User: The site on this target features a phenylalanine that sits in a loop, right beside a leucine. The protein is small ribosomal subunit protein eS24 from Nanoarchaeota, possibly just one domain of it, and the binder is an 88-residue minibinder.

Target sequence: MEINIINREKNELFNREELVVKIDHKNEATPKRDDIKSKVAAMVGKDDKLVVVRKIITEYGKQSSKAYINVYDDQNLLLKLEPKHILKRNKIIQ

Starting binder: QEWVELEDENGREVTVLIQRRSEDSVEALIIIRNPKTDEVDYAIKARFERDGEPVIFEAYAPSNDRERARREFRSLSPNIRAAILAAQ

Predicted complex (target, then binder):
């Protein structure tokens, strides 16, 4: 799969970057959250435990997806700001 | 990693993350969560002095309704001050 950052904004209040990425997976299986998480962490030079995939929207007929991702400077704010169900889905807790 | 927790008058969870504590003031990030979704409803970065109104540095709201966030924070701030003092 091919990942491109299409929007990247800094939220200074929460010490995080808010990303929108486009994922091209033509002729491939639907991308897994863990694979997106790991690739984006590598792209931005962060530990994957600092990367939170909020949602993934698959675009019909294009075999492409958008993902909404928060990238934190440290885990302290991440653990206080993200909903528990998102933390569990990203395998950060439990 | 110092924080205190309280509820507002509507039962929303209020988290006060103390970011800097000095002899005369406390700087904190105040986070209010929707209890149904666990999402942030609004957040305020402010400094509480020994006396007087807190100084608001920044307000966040997902709907861009930052003025509502400031109004609600000002109403809640005496309760937040009391919770900070009790945690000392």

How do they meet?

Reply: All structures and binding effects discussed here are computed, not measured. That phenylalanine is the target's F14, and with L13 it faces the binder's strands. Other strand residues meet the target's helical K80 and L81, while a binder loop reaches P83, K84 and R54. Each variant is compared with the template, the best design so far.

User: What happens with L17I, D38P and E39Q in the binder?

Reply: The modelled interface deteriorates sharply, and the binder can no longer be placed reliably. In the template, L17 rests against the target's K80, D38 hydrogen-bonds to the K84 backbone, and E39 forms a salt bridge with R54. Removing both acids may hurt, but the substitutions cannot be judged separately.

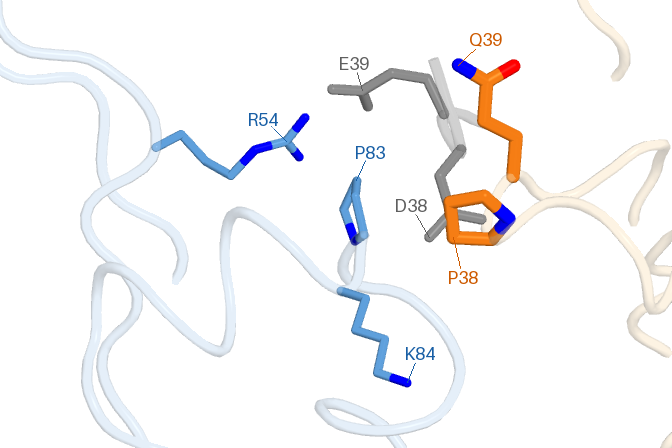
D38P and E39Q near the target's R54, P83 and K84, with old side chains gray, new ones orange and target residues blue. Only one of the repeated predictions is pictured each time, with dashes for its possible hydrogen bonds; the text counts only contacts that most of the models share.

User: And R66L, in the binder's first helix?

Reply: It ranks far lower, with no dependable binding arrangement. R66 has no consistent contact with the target, so the contacts leave this unexplained.

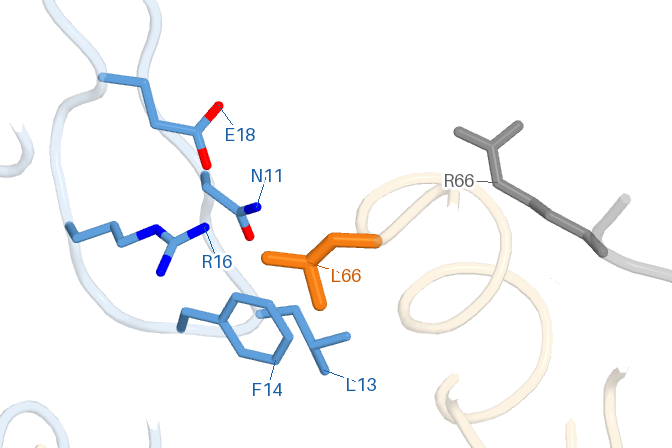
R66L laid onto the template's pose, with the target's N11, L13, F14, R16 and E18.

User: What about R33K, on the third strand?

Reply: Computed binding goes up greatly, and this becomes the template. Arginine hydrogen-bonds to the backbone of the target's K80 and L81. Lysine keeps the bond to K80 and still lies against L81. Elsewhere, the binder's W3 gains the target's N76, while its K45 loses L13. Perhaps the smaller charged tip fits better against this stretch of backbone.

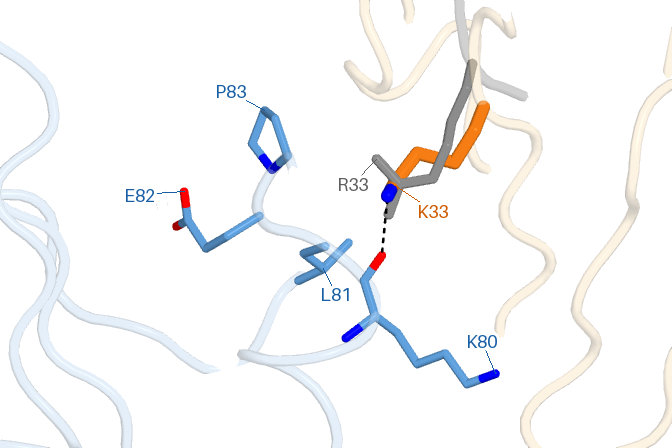
R33K beside the target's K80, L81, E82 and P83.

User: How do V40Y and E58W fare together?

Reply: They come out far behind in the prediction, which finds no reliable pose. The template's loop residue V40 only grazes the target's F14 and L81, and E58, on the fifth strand, lies against L13. Either new ring could crowd the interface.

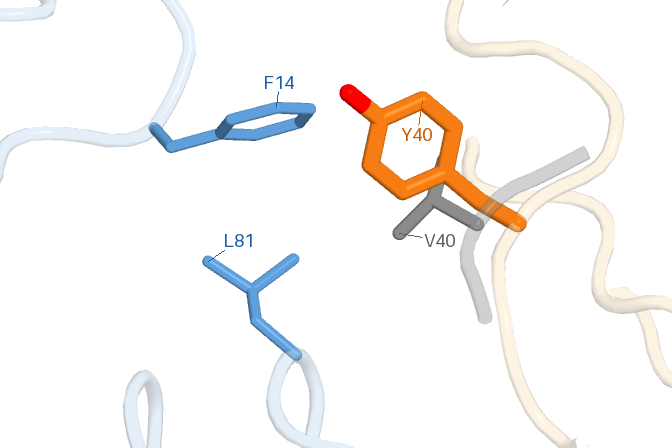
V40Y with the target's F14 and L81.

User: What does K33P do?

Reply: Computed binding goes down steeply. Lysine's hydrogen bond to the target's K80 and its contact with L81 both vanish. Proline has no donor for that bond and also tends to disrupt strands, either of which could explain the loss.

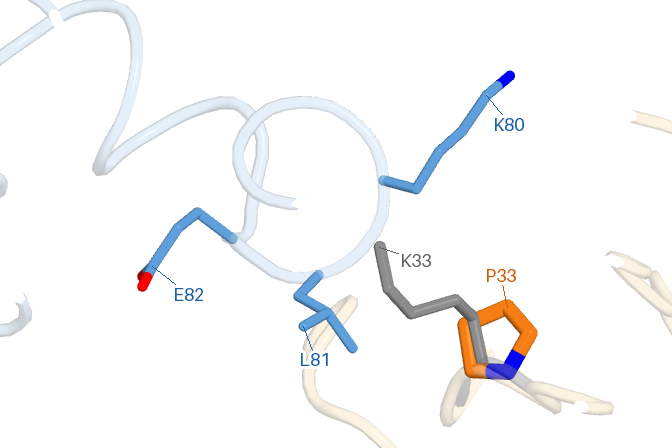
K33P near the target's K80, L81 and E82.

User: Suppose the binder takes W3F, L6F and Y60W.

Reply: The modelled interface improves, and all three carry forward. On the first strand, F3 keeps the target's K80 but gives up N76, and position 6 stays out of contact. On the fifth, W60 covers L13 and F14 as tyrosine does. The binder's L17, V40 and K45 gain contacts with K80, L81 and L13 respectively, while T15 loses K80. A broader ring may suit the hydrophobic pair, though no substitution is isolated.

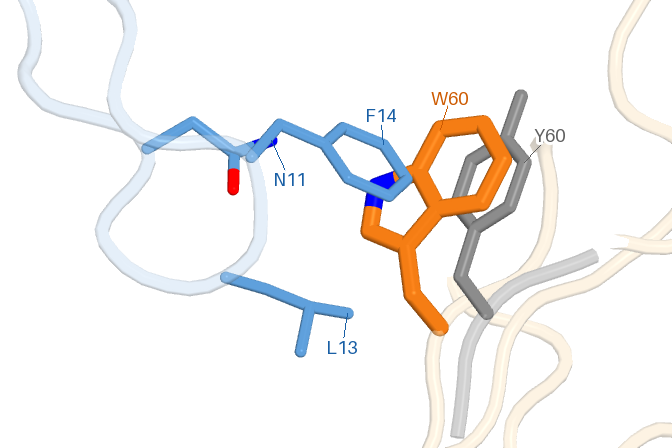
Y60W with the target's N11, L13 and F14.

User: What about V40W with K45M?

Reply: This variant ranks far lower and has no trustworthy placement. In the template, V40 touches the target's L81 and K45, on the fourth strand, touches L13. As with V40Y, a large ring at 40 may not fit, but both come with another substitution.

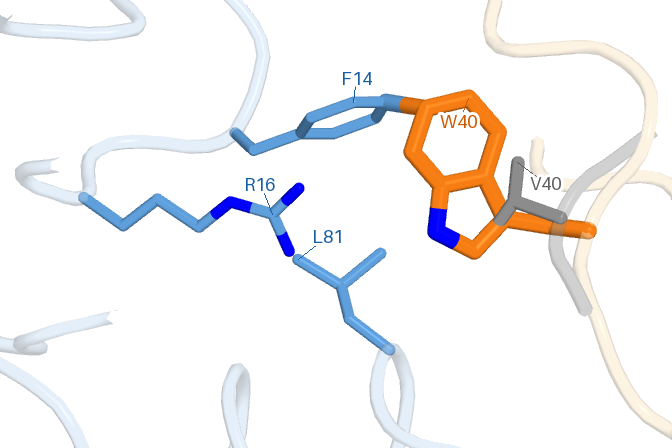
V40W with the target's F14, R16 and L81.

User: And E2Q with D24R?

Reply: Computed binding is essentially unchanged, so the template stays. Neither the first-strand position nor the loop position engages the target, before or after, which probably explains why their charges matter little.

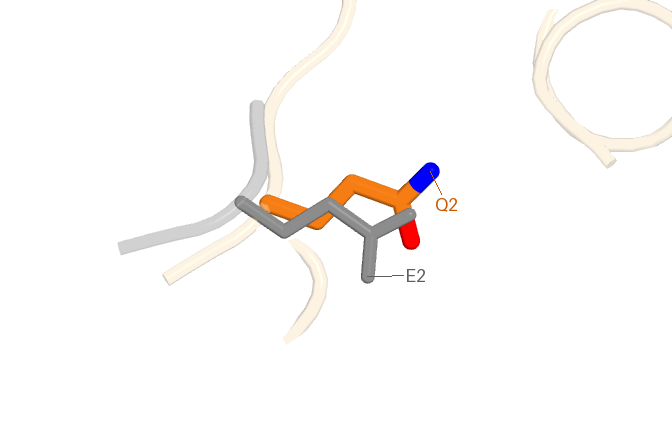
E2Q, with no target residue close enough to be drawn.

User: What is the effect of W60L?

Reply: The modelled interface deteriorates badly. Leucine still reaches the target's L13 and F14, although the binder's L17 loses K80. Since tyrosine and tryptophan both serve here, this patch seems to need a broad aromatic face that leucine cannot supply.

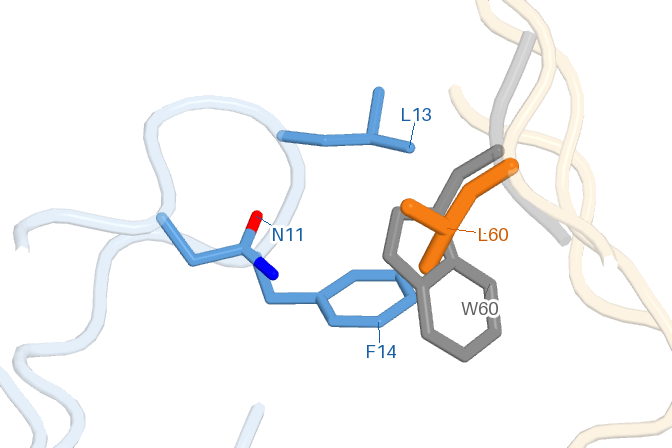
W60L with the target's N11, L13 and F14.

User: What if the charge is reversed with E58K?

Reply: It comes out about level in the prediction and is not kept. Lysine retains the contact with the target's L13 and adds a salt bridge to E12, while the binder's K45 loses L13. A surface salt bridge competes with water, which may be why it adds little.

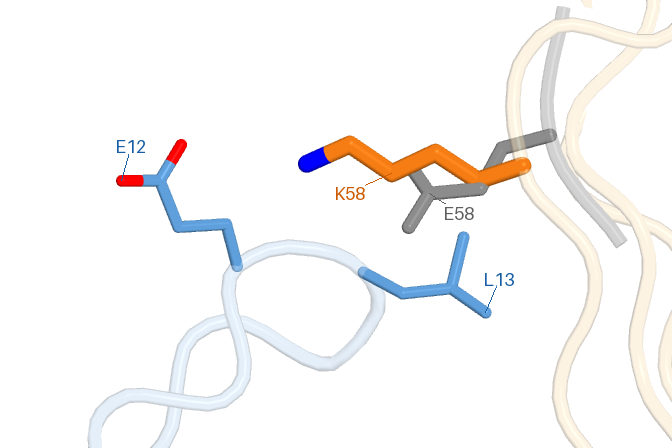
E58K beside the target's E12 and L13.

User: How about L29F, on the third strand?

Reply: The ranking hardly moves, and leucine stays. Phenylalanine extends the contact from the target's L13 to F14 and L77. There appears to be room for a ring, but touching more residues brings no predicted gain.

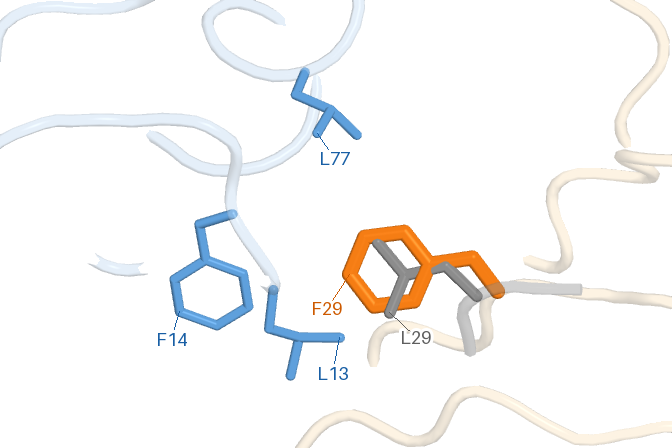
L29F with the target's L13, F14 and L77.

User: And D38M, in the loop?

Reply: Computed binding goes down heavily. The template's aspartate engages the target's K84 through both a backbone hydrogen bond and a salt bridge. Methionine keeps only the contact with neighbouring P83, which suggests that the carboxylate's polar interactions are what count.

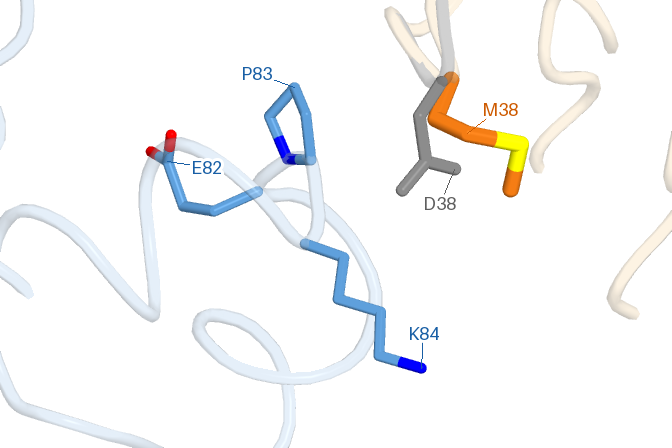
D38M near the target's E82, P83 and K84.

User: What follows from I31L plus E39Q?

Reply: The pair comes out far behind in the prediction. On the third strand, L31 touches the target's K80 as well as L81. Q39 stays against P83 but has only a hydrogen bond to R54 in place of the salt bridge. The D38 salt bridge to K84 also goes, as do the binder's V40 and K45 contacts. Losing the charge is a plausible cause, though I31L may contribute.

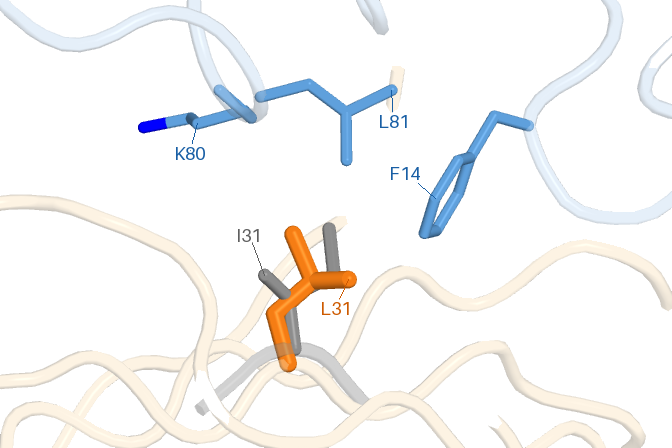
I31L with the target's F14, K80 and L81.

User: What about L17A combined with E58K?

Reply: This ranks higher and becomes the template. On the second strand, alanine gives up leucine's contact with the target's K80 and just brushes L77. K58 again pairs with E12 and touches L13. The binder's T15 now reaches K80 and L29 reaches L77, although D38 loses its salt bridge. Because E58K alone is neutral, the gain probably comes from L17A or the combination, perhaps because a smaller side chain lets its neighbours settle closer.

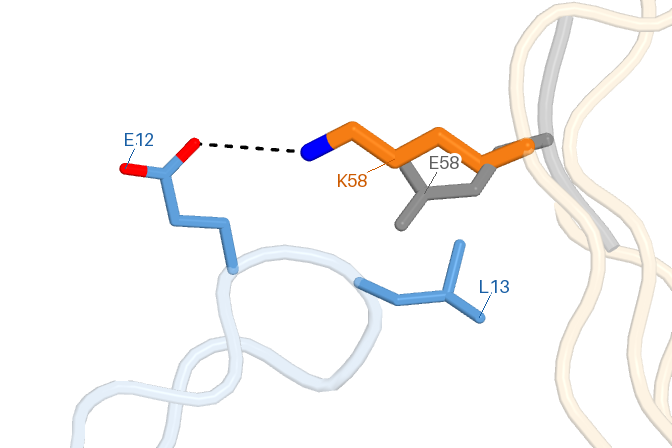
E58K with the target's E12 and L13.

User: What happens to the loop with D38Y, E39T and V40F?

Reply: The modelled interface deteriorates severely, leaving the binder's position uncertain. The substitutions replace the residues that meet the target's K84, R54, P83 and L81. Lost acids and added bulk are both candidate causes.

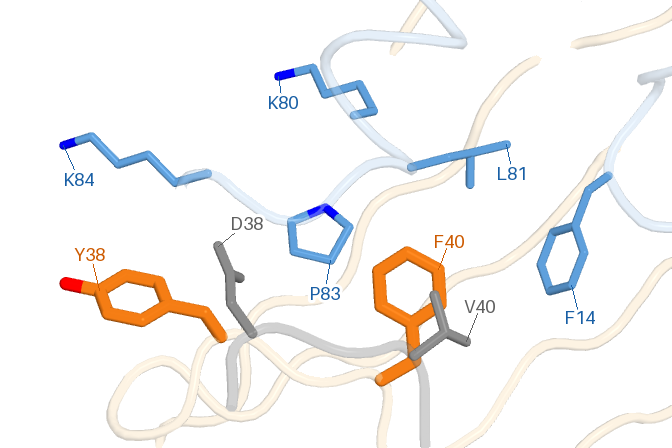
V40F and D38Y with the target's F14, K80, L81, P83 and K84.

User: And K58N?

Reply: Computed binding holds roughly steady, and the template keeps lysine. Asparagine loses the salt bridge to the target's E12 but still touches L13, further evidence that this ion pair is dispensable.

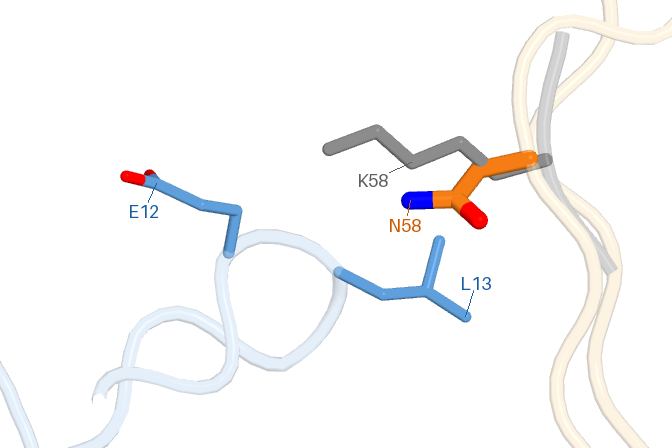
K58N beside the target's E12 and L13.

User: How do F3Y and L29N perform?

Reply: They rank much lower. Y3 trades the target's N76 and K80 for contact with L77 and a hydrogen bond to D74. N29 keeps L13 and loses F14 and L77, while hydrogen-bonding to N15 and the backbone of E12 and L13. Nearby contacts rearrange too, with the binder's V40 shifting from L81 to F14. The new bonds may not repay putting a polar group into a hydrophobic patch, but F3Y could share the blame.

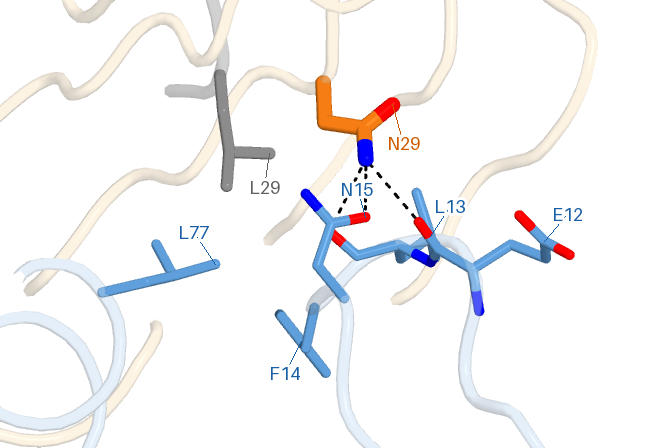
L29N with the target's E12, L13, F14, N15 and L77.

User: Which design is best overall?

Reply: The one carrying W3F, L6F, L17A, R33K, E58K and Y60W. It comes out far ahead of the start in the prediction, and its interface is modelled with confidence.

Final binder: QEFVEFEDENGREVTVAIQRRSEDSVEALIIIKNPKTDEVDYAIKARFERDGEPVIFKAWAPSNDRERARREFRSLSPNIRAAILAAQ

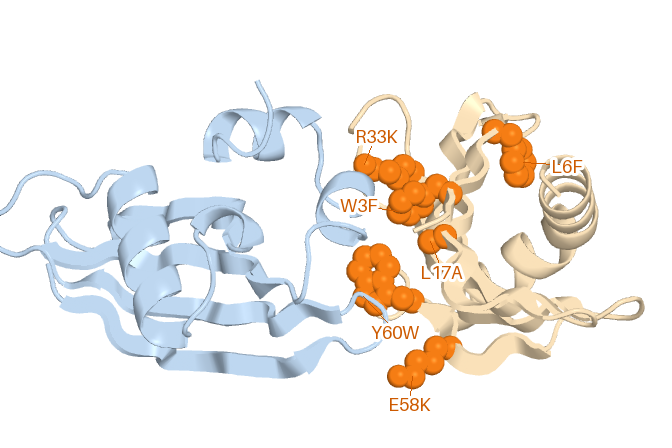
The final complex, with the target pale blue, the binder pale orange and side chains that differ from the start as orange spheres.

User: So what does this target want from a binder?

Reply: The predictions favor hydrophobic cover for the target's L13 and F14, with a large aromatic at binder position 60 and leucine or phenylalanine at 29. At the target's K80 and L81, they favor lysine at 33 for its backbone hydrogen bond. The best design surrounds it with F3, T15, I31, V40, a small residue at 17, and E5, which forms a salt bridge with K80. In the binder's loop, they favor the acids D38 and E39, facing the target's K84 and R54. Position 58 accepts glutamate, lysine or asparagine.

The predictions disfavor proline at 33, leucine at 60 or 66, and methionine at 38. Large rings at 40 or 58, loss of the charge at 39, and asparagine at 29 also look risky, although each appears only alongside other substitutions.